A nanobody against a phosphopantetheine attachment site

The binder covered a mostly helical surface on its target, a phosphopantetheine attachment site from Streptosporangiales. The patch ran along one face of the C-terminal helix and spread onto neighbouring loops, including one near the N terminus.

The target sequence was: MPEPATGVFTLEDLRSMLRVDDADELTESTVDKEFEYLGYDSLAKYELISQLVRRHGIQISEETMVHLHTPRQAIDHINSLLAAASDNAVRS

The starting nanobody was: QVQLQESGGGLVQAGGSLRLSCAASGNTSGLFSFGWYRQAPGKEREFVAAIFSEGNTHYADSVKGRFTISRDNAKNTVYLQMNSLKPEDTAVYYCASLTTGYWGQGTQVTVSS

The two are predicted to dock like this:
Amino acid sequence: MPEPATGVFTLEDLRSMLRVDDADELTESTVDKEFEYLGYDSLAKYELISQLVRRHGIQISEETMVHLHTPRQAIDHINSLLAAASDNAVRS
Amino acid sequence: QVQLQESGGGLVQAGGSLRLSCAASGNTSGLFSFGWYRQAPGKEREFVAAIFSEGNTHYADSVKGRFTISRDNAKNTVYLQMNSLKPEDTAVYYCASLTTGYWGQGTQVTVSS
């Protein structure tokens, strides 16, 4: 059964979805560095998309993902989708 | 660690206004987006408004045109201006960091008819 929408996606959620042992740690001080600089490649981004569907029920197109260059941009975009979904939650 | 503290709640007559404040303290570096949520007794917490890193905002349909979110980065403070209040706006209002998932303790807003 789907869980209720929670409405908040955090840096810690992003960190749990993007695991790279030998890259710069994803922290508040690195949120404006590009994913590639932090050691996250396109495979990591595709895994993020898969986990977003599973954990939060949201989809991000590949076209949109290309424009999300930094963790801050991704976090803001995901939260904007969750905010919009709360207005539309649940006719199903 | 970050702490968020709401203030400015209270009892107000329908049609009135309140301004809520959410002061962030502790290690606030890297905080860039915030939201207001509210929860009435017996109901799920619902989204009210958010402000994101570029200054863009989003509002729940039920509050559009009546509520305005803003922030003062020098004070690490986020505001919710609530105008034309209705009894259905009665709830505990929480601020949240959308960067880190920290929540304030909440402030009660009660709108009487």

All structures and changes in binding described here were computed from predicted interfaces, and none was measured. Numbering runs sequentially along each chain, without an antibody scheme.

At the start, the nanobody's CDR1 and CDR2 loops met the helix between target Arg72 and Ala84, while CDR3 reached target Val8, Leu11, Glu28 and Asn79. Each round altered the reference, meaning the best design so far, and was compared with it. Substitutions always refer to the binder.

Round 1 combined p.Ser29Ala in CDR1 with p.Phe52Pro in CDR2. Ser29 had no stable contact, whereas Phe52 lay against target Asp76, Asn79 and Ser80. The modelled interface deteriorated, and no reliable pose emerged. Proline may have removed useful packing or distorted the loop, although the two changes were not separated.

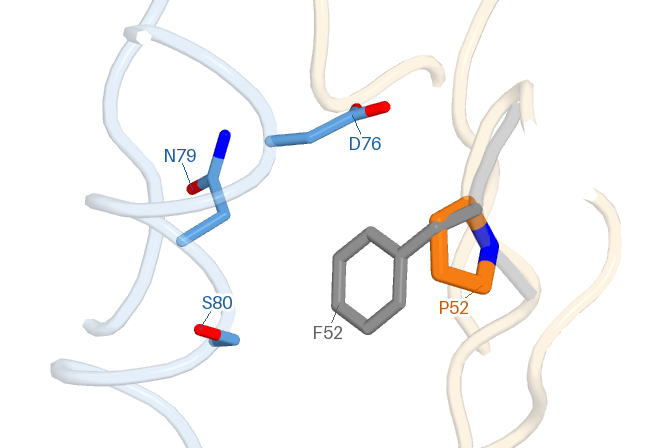
The p.Phe52Pro site, overlaid on the earlier pose, with the old side chain gray, the new one orange and target Asp76, Asn79 and Ser80 blue. Dashes in these pictures mark polar contacts in a single prediction; the text follows the consensus of the predictions, so the two can differ.

Round 2 tried p.Ser53Phe in CDR2, where serine touched target Arg72 and hydrogen-bonded to Asp76 through both side chain and backbone. This made the modelled interface deteriorate. The variant could not be placed with confidence, perhaps because the hydroxyl's bond mattered in this setting.

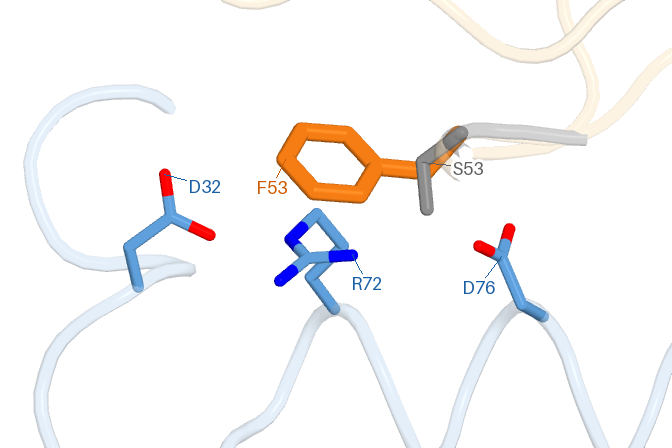
The p.Ser53Phe variant overlaid on the earlier pose, near target Asp32, Arg72 and Asp76.

Round 3 paired p.Phe32Trp in CDR1 with p.His58Gln in CDR2. Phe32 rested on target Val31, Arg72, Ile75 and Asp76, and His58 on Ala83 and Ala84. The modelled interface improved, and the pair entered the reference. Trp32 lay against Arg72 and Ile75, while Gln58 packed against Ser80 and hydrogen-bonded to its side chain and backbone. Binder Tyr37 lost its bond to the backbone of target Gly7. Either the broader ring or the new polar contacts could have been responsible.

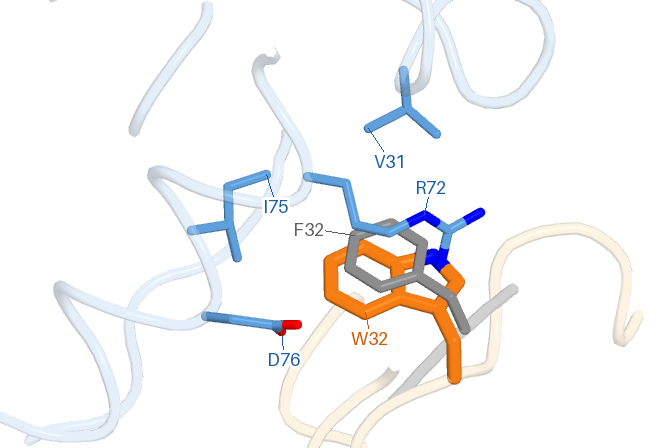
The p.Phe32Trp site with target Val31, Arg72, Ile75 and Asp76.

In round 4, p.Ser33Gly removed a CDR1 hydroxyl that hydrogen-bonded to target Asp76. The modelled interface deteriorated sharply, leaving no trustworthy pose. The missing bond may have contributed, as may the extra backbone freedom of glycine.

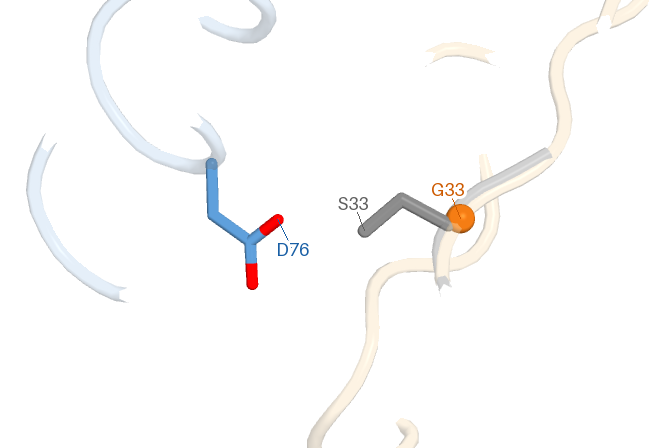
The p.Ser33Gly site with target Asp76.

Round 5 returned to p.Ser53Phe, now alongside Trp32 and Gln58. Ser53 still touched target Arg72 and bonded twice to Asp76. The result was an improved modelled interface, and Phe53 was carried forward. It kept the backbone bond to Asp76 and packed against Arg72, whose long, flat-ended side chain can suit an aromatic ring. The reversal from round 2 suggested that its value depended on one or both of the round 3 substitutions.

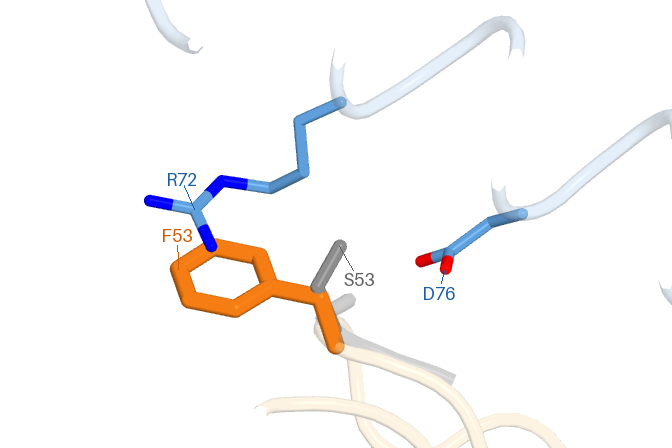
The p.Ser53Phe site with target Arg72 and Asp76.

Round 6 tested p.Trp32Gly. In this reference, the tryptophan covered target Val31, Arg72 and Ile75 and hydrogen-bonded to Asp76. The modelled interface held about level, so Trp32 stayed. Glycine only grazed Arg72, but the binder's Gly30 backbone gained a bond to that arginine, and its Tyr37 and Arg45 met target Val8 and Pro4. Packing of binder Asp61 on Arg91 and binder Leu98 on Asn79 was lost. The new contacts may have compensated for the missing ring.

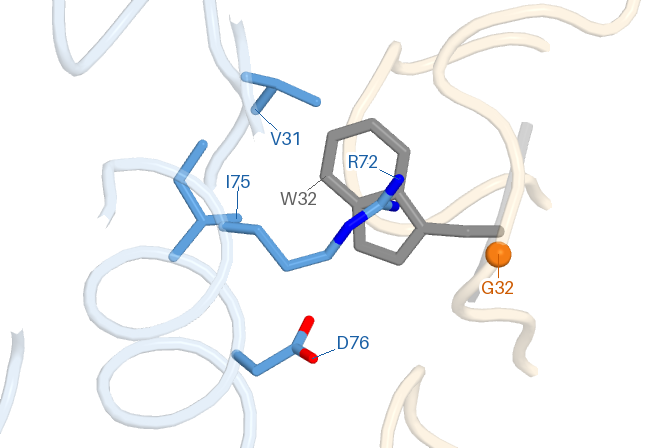
The p.Trp32Gly site with target Val31, Arg72, Ile75 and Asp76.

Round 7 brought together p.Phe53Met and, in CDR3, p.Gly101Asp. Phe53 contacted target Arg72 and Asp76, while Gly101 brushed Val8 and Thr10. A large deterioration of the modelled interface followed. The binder adopted another pose, with Met53 against target Glu62 and Glu63 and Asp101 just reaching Arg54. Either substitution might have unsettled the original arrangement.

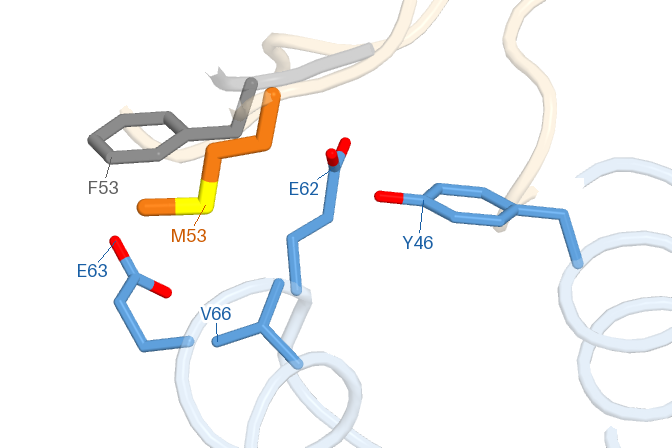
The p.Phe53Met site, with the old binder overlaid on the new pose, near target Tyr46, Glu62, Glu63 and Val66.

Round 8 joined p.Gly30Ser in CDR1 to p.Ser97His in CDR3. The old residues made only glancing contact, with target Glu28 and Val8 respectively. The modelled interface deteriorated severely, and no dependable pose was found. Such faint contacts did not explain the loss, though a bulky histidine at the base of CDR3 might have disturbed that loop.

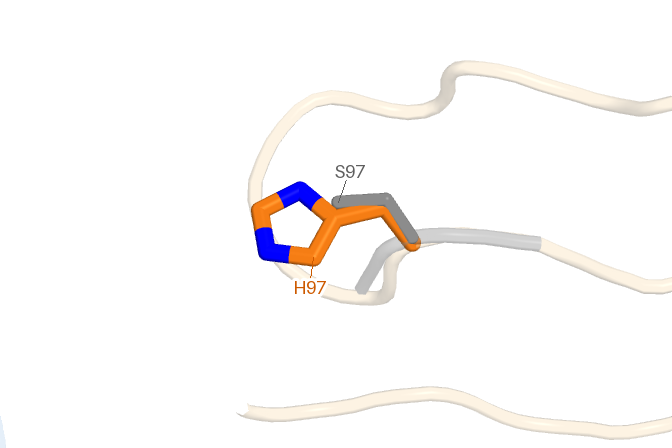
The p.Ser97His variant overlaid on the earlier pose, with no target residue close enough to draw.

In round 9, p.Thr99Asn changed a CDR3 residue whose backbone hydrogen-bonded to the backbone of target Leu11. The modelled interface improved, and Asn99 joined the reference. The backbone bond persisted, so the contacts offered no clear reason for the gain. Binder Ser33 even lost its bond to target Asp76, suggesting that this bond was dispensable here, whatever its part in round 4.

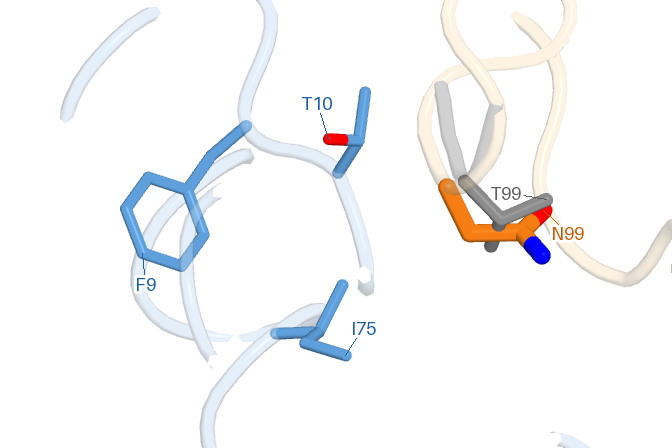
The p.Thr99Asn site with target Phe9, Thr10 and Ile75.

Round 10 introduced p.Gly101Gln where glycine lightly touched target Val8 and Thr10. Here the modelled interface deteriorated. Glutamine merely skimmed Thr10, and it may have restricted a loop shape available to glycine while offering little in return.

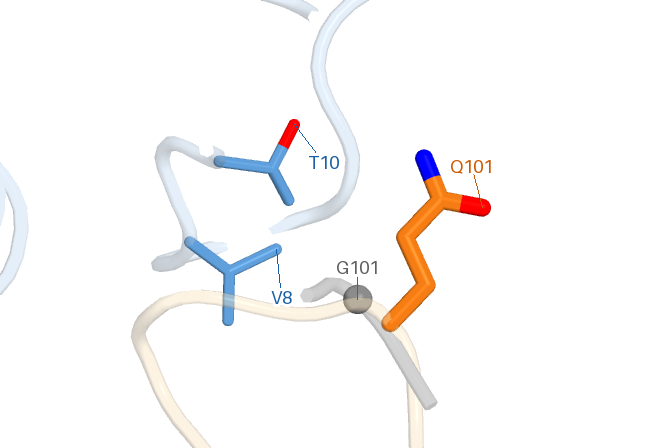
The p.Gly101Gln site with target Val8 and Thr10.

Round 11 applied p.Gln58Ile to the residue that packed against target Ser80 and bonded to it twice. Little changed in the standing of the modelled interface, and Gln58 was retained. Isoleucine kept the packing without the hydrogen bonds, which suggested that nonpolar contact could serve about as well.

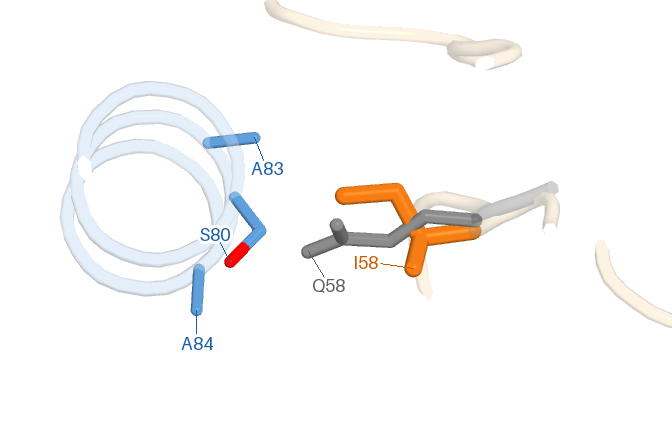
The p.Gln58Ile site with target Ser80, Ala83 and Ala84.

Round 12 placed p.Gly101Tyr at the glycine bordering target Val8 and Thr10. Deterioration of the modelled interface kept this variant out of the reference. Tyrosine reached target Ala5, and the backbone of binder Leu98 gained a bond to Asn79. As with glutamine, giving up glycine's small size or flexibility apparently cost more than the side chain supplied.

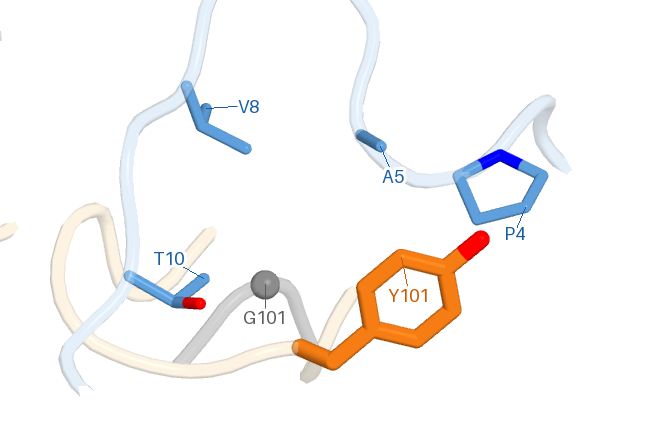
The p.Gly101Tyr site with target Pro4, Ala5, Val8 and Thr10.

In round 13, p.Gly30Lys put a positive charge where glycine had grazed target Glu28. The modelled interface was essentially unchanged. Lysine lay against the glutamate without forming a salt bridge, so opposite charges alone seemed to bring no advantage.

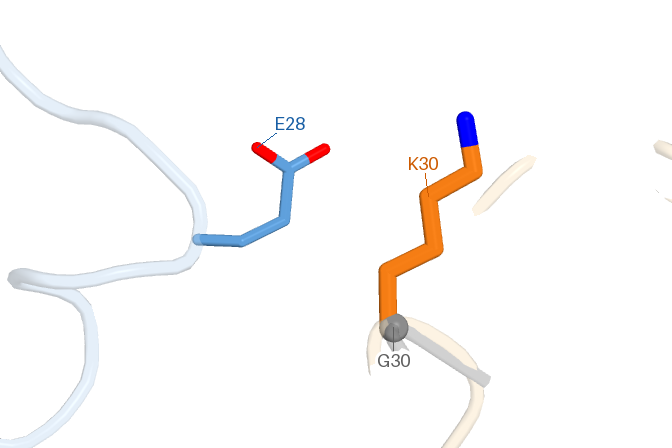
The p.Gly30Lys site with target Glu28.

Round 14 tried p.Gly30Gln at the same faint contact with target Glu28. The modelled interface neither improved nor deteriorated appreciably. Glutamine hardly reached Glu28 either, consistent with a position at the rim of the site.

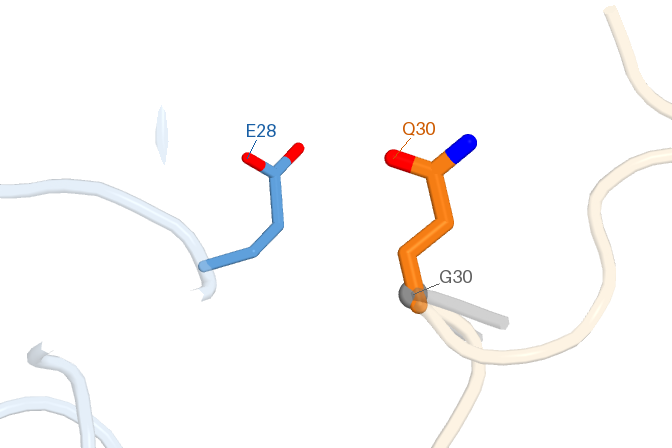
The p.Gly30Gln site with target Glu28.

Round 15 combined p.Asn99Lys and p.Gly101Pro. Asn99 held the backbone bond to target Leu11, and Gly101 skirted Val8 and Thr10. The modelled interface deteriorated greatly, with no credible pose. A rigid proline could have bent CDR3 away from that bond, but a contribution from lysine could not be excluded.

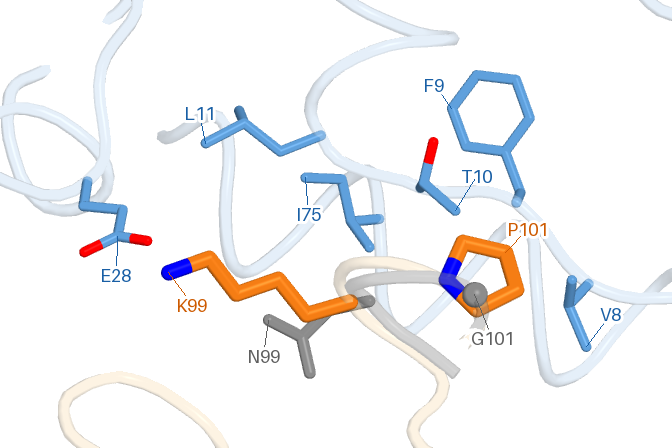
The p.Asn99Lys and p.Gly101Pro variant overlaid on the earlier pose, near target Val8, Phe9, Thr10, Leu11, Glu28 and Ile75.

Round 16 made p.Gly30Asn, replacing the glycine that just reached target Glu28. This left the modelled interface about where it was. Asparagine packed against Glu28 and hydrogen-bonded to it, but an exposed bond may gain little over bonding to water.

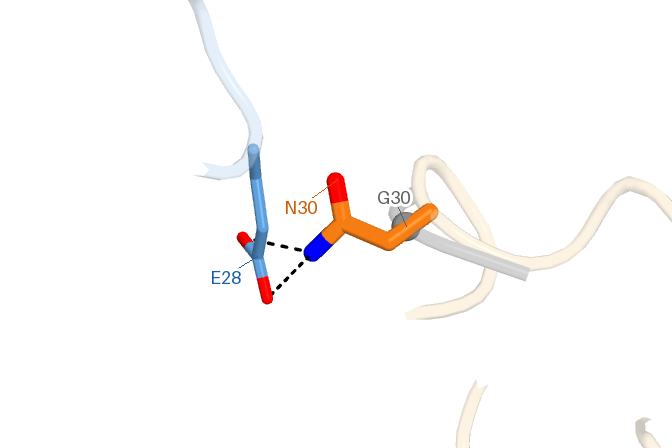
The p.Gly30Asn site with target Glu28.

In round 17, p.Gly30Ala added a methyl group at that light contact with target Glu28. The modelled interface again held steady. Alanine rested against Glu28, probably burying too little surface to matter.

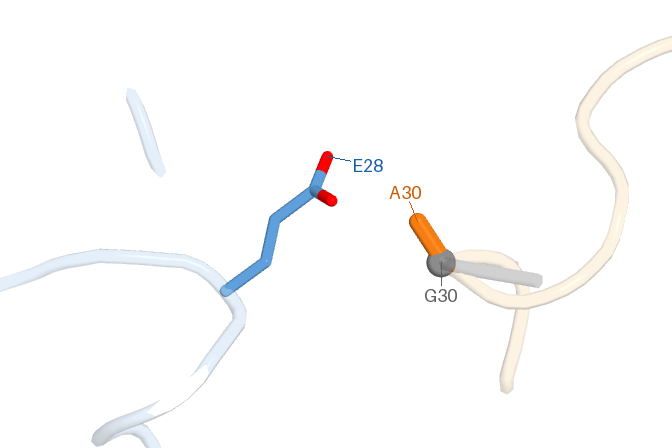
The p.Gly30Ala site with target Glu28.

Round 18 coupled p.Gly30Asp with p.Leu98Gln in CDR3. Gly30 brushed target Glu28, and Leu98 lay against Asn79. No clear change in the modelled interface resulted. Asp30 packed against Glu28 despite their shared negative charge, and Gln98 touched both Val8 and Asn79. Both seemed tolerated, although opposing effects could have cancelled.

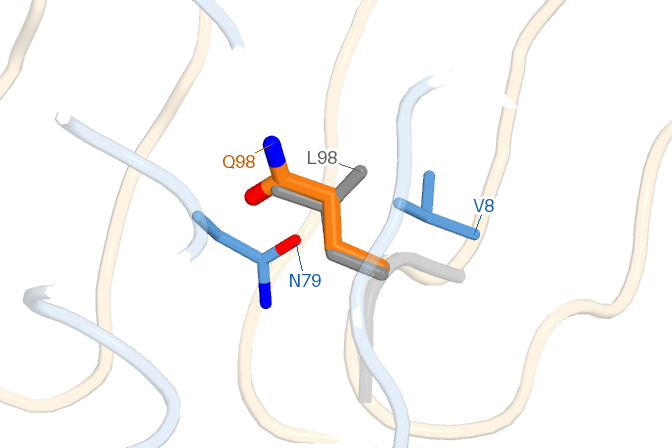
The p.Leu98Gln site with target Val8 and Asn79.

Round 19 tested p.Phe52Tyr on the ring lying across target Asp76, Asn79 and Ser80. The modelled interface fared about the same, and the reference stood. Tyrosine kept Asp76 and Ser80 but lost Asn79, while binder Gln58 lost its bond to the Ser80 side chain. Either aromatic ring appeared able to cover this stretch of helix.

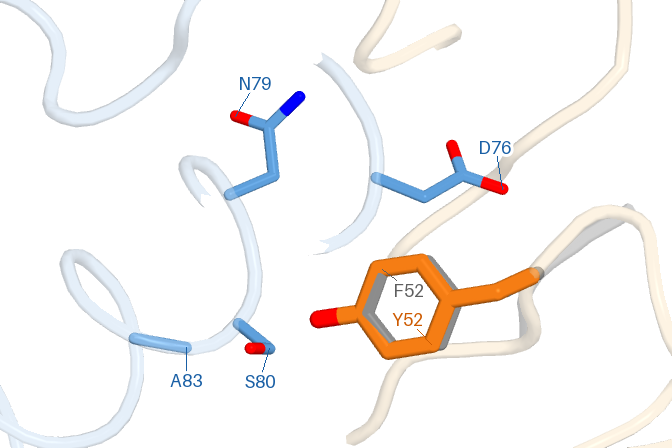
The p.Phe52Tyr site with target Asp76, Asn79, Ser80 and Ala83.

The best design overall was the reference established in round 9, carrying p.Phe32Trp, p.Ser53Phe, p.His58Gln and p.Thr99Asn. Its modelled interface was confidently predicted and greatly improved over the start.

Its sequence was: QVQLQESGGGLVQAGGSLRLSCAASGNTSGLWSFGWYRQAPGKEREFVAAIFFEGNTQYADSVKGRFTISRDNAKNTVYLQMNSLKPEDTAVYYCASLNTGYWGQGTQVTVSS

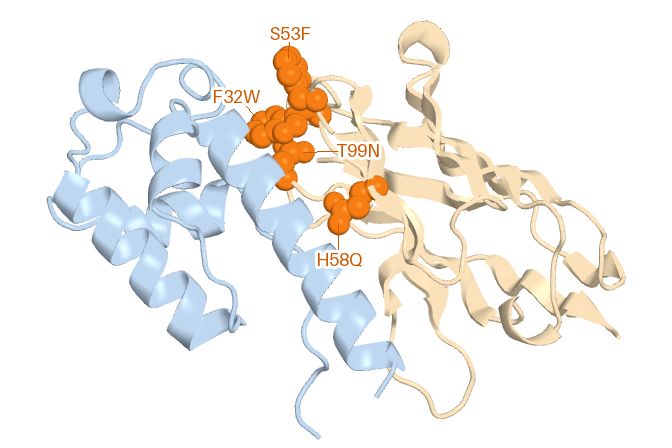
The whole final complex, with the target pale blue, the binder pale orange and the side chains that differ from the start as orange spheres.

For this target, the predictions favored covering the helix with aromatic side chains: binder Phe52 or Tyr52 over target Asp76 and Ser80, and Phe53 against Arg72 with its backbone bonded to Asp76. Phe53 helped only once Trp32 and Gln58 were present, although each of those could later be replaced singly at little cost. Trp32 covered target Val31, Arg72 and Ile75, and position 58 accepted glutamine or isoleucine against Ser80. In the framework, binder Phe47 rested on target Ala83 and binder Asp61 formed a salt bridge with Arg91, but neither was varied.

In CDR3, the predictions favored asparagine over threonine at position 99, with its backbone bonded to target Leu11, and glycine at 101. Binder position 30 accepted varied side chains without benefit. They argued against glycine at 33 and larger residues at 101, and, less certainly because these were tried only in pairs, against proline at 52, methionine at 53, histidine at 97 and lysine at 99.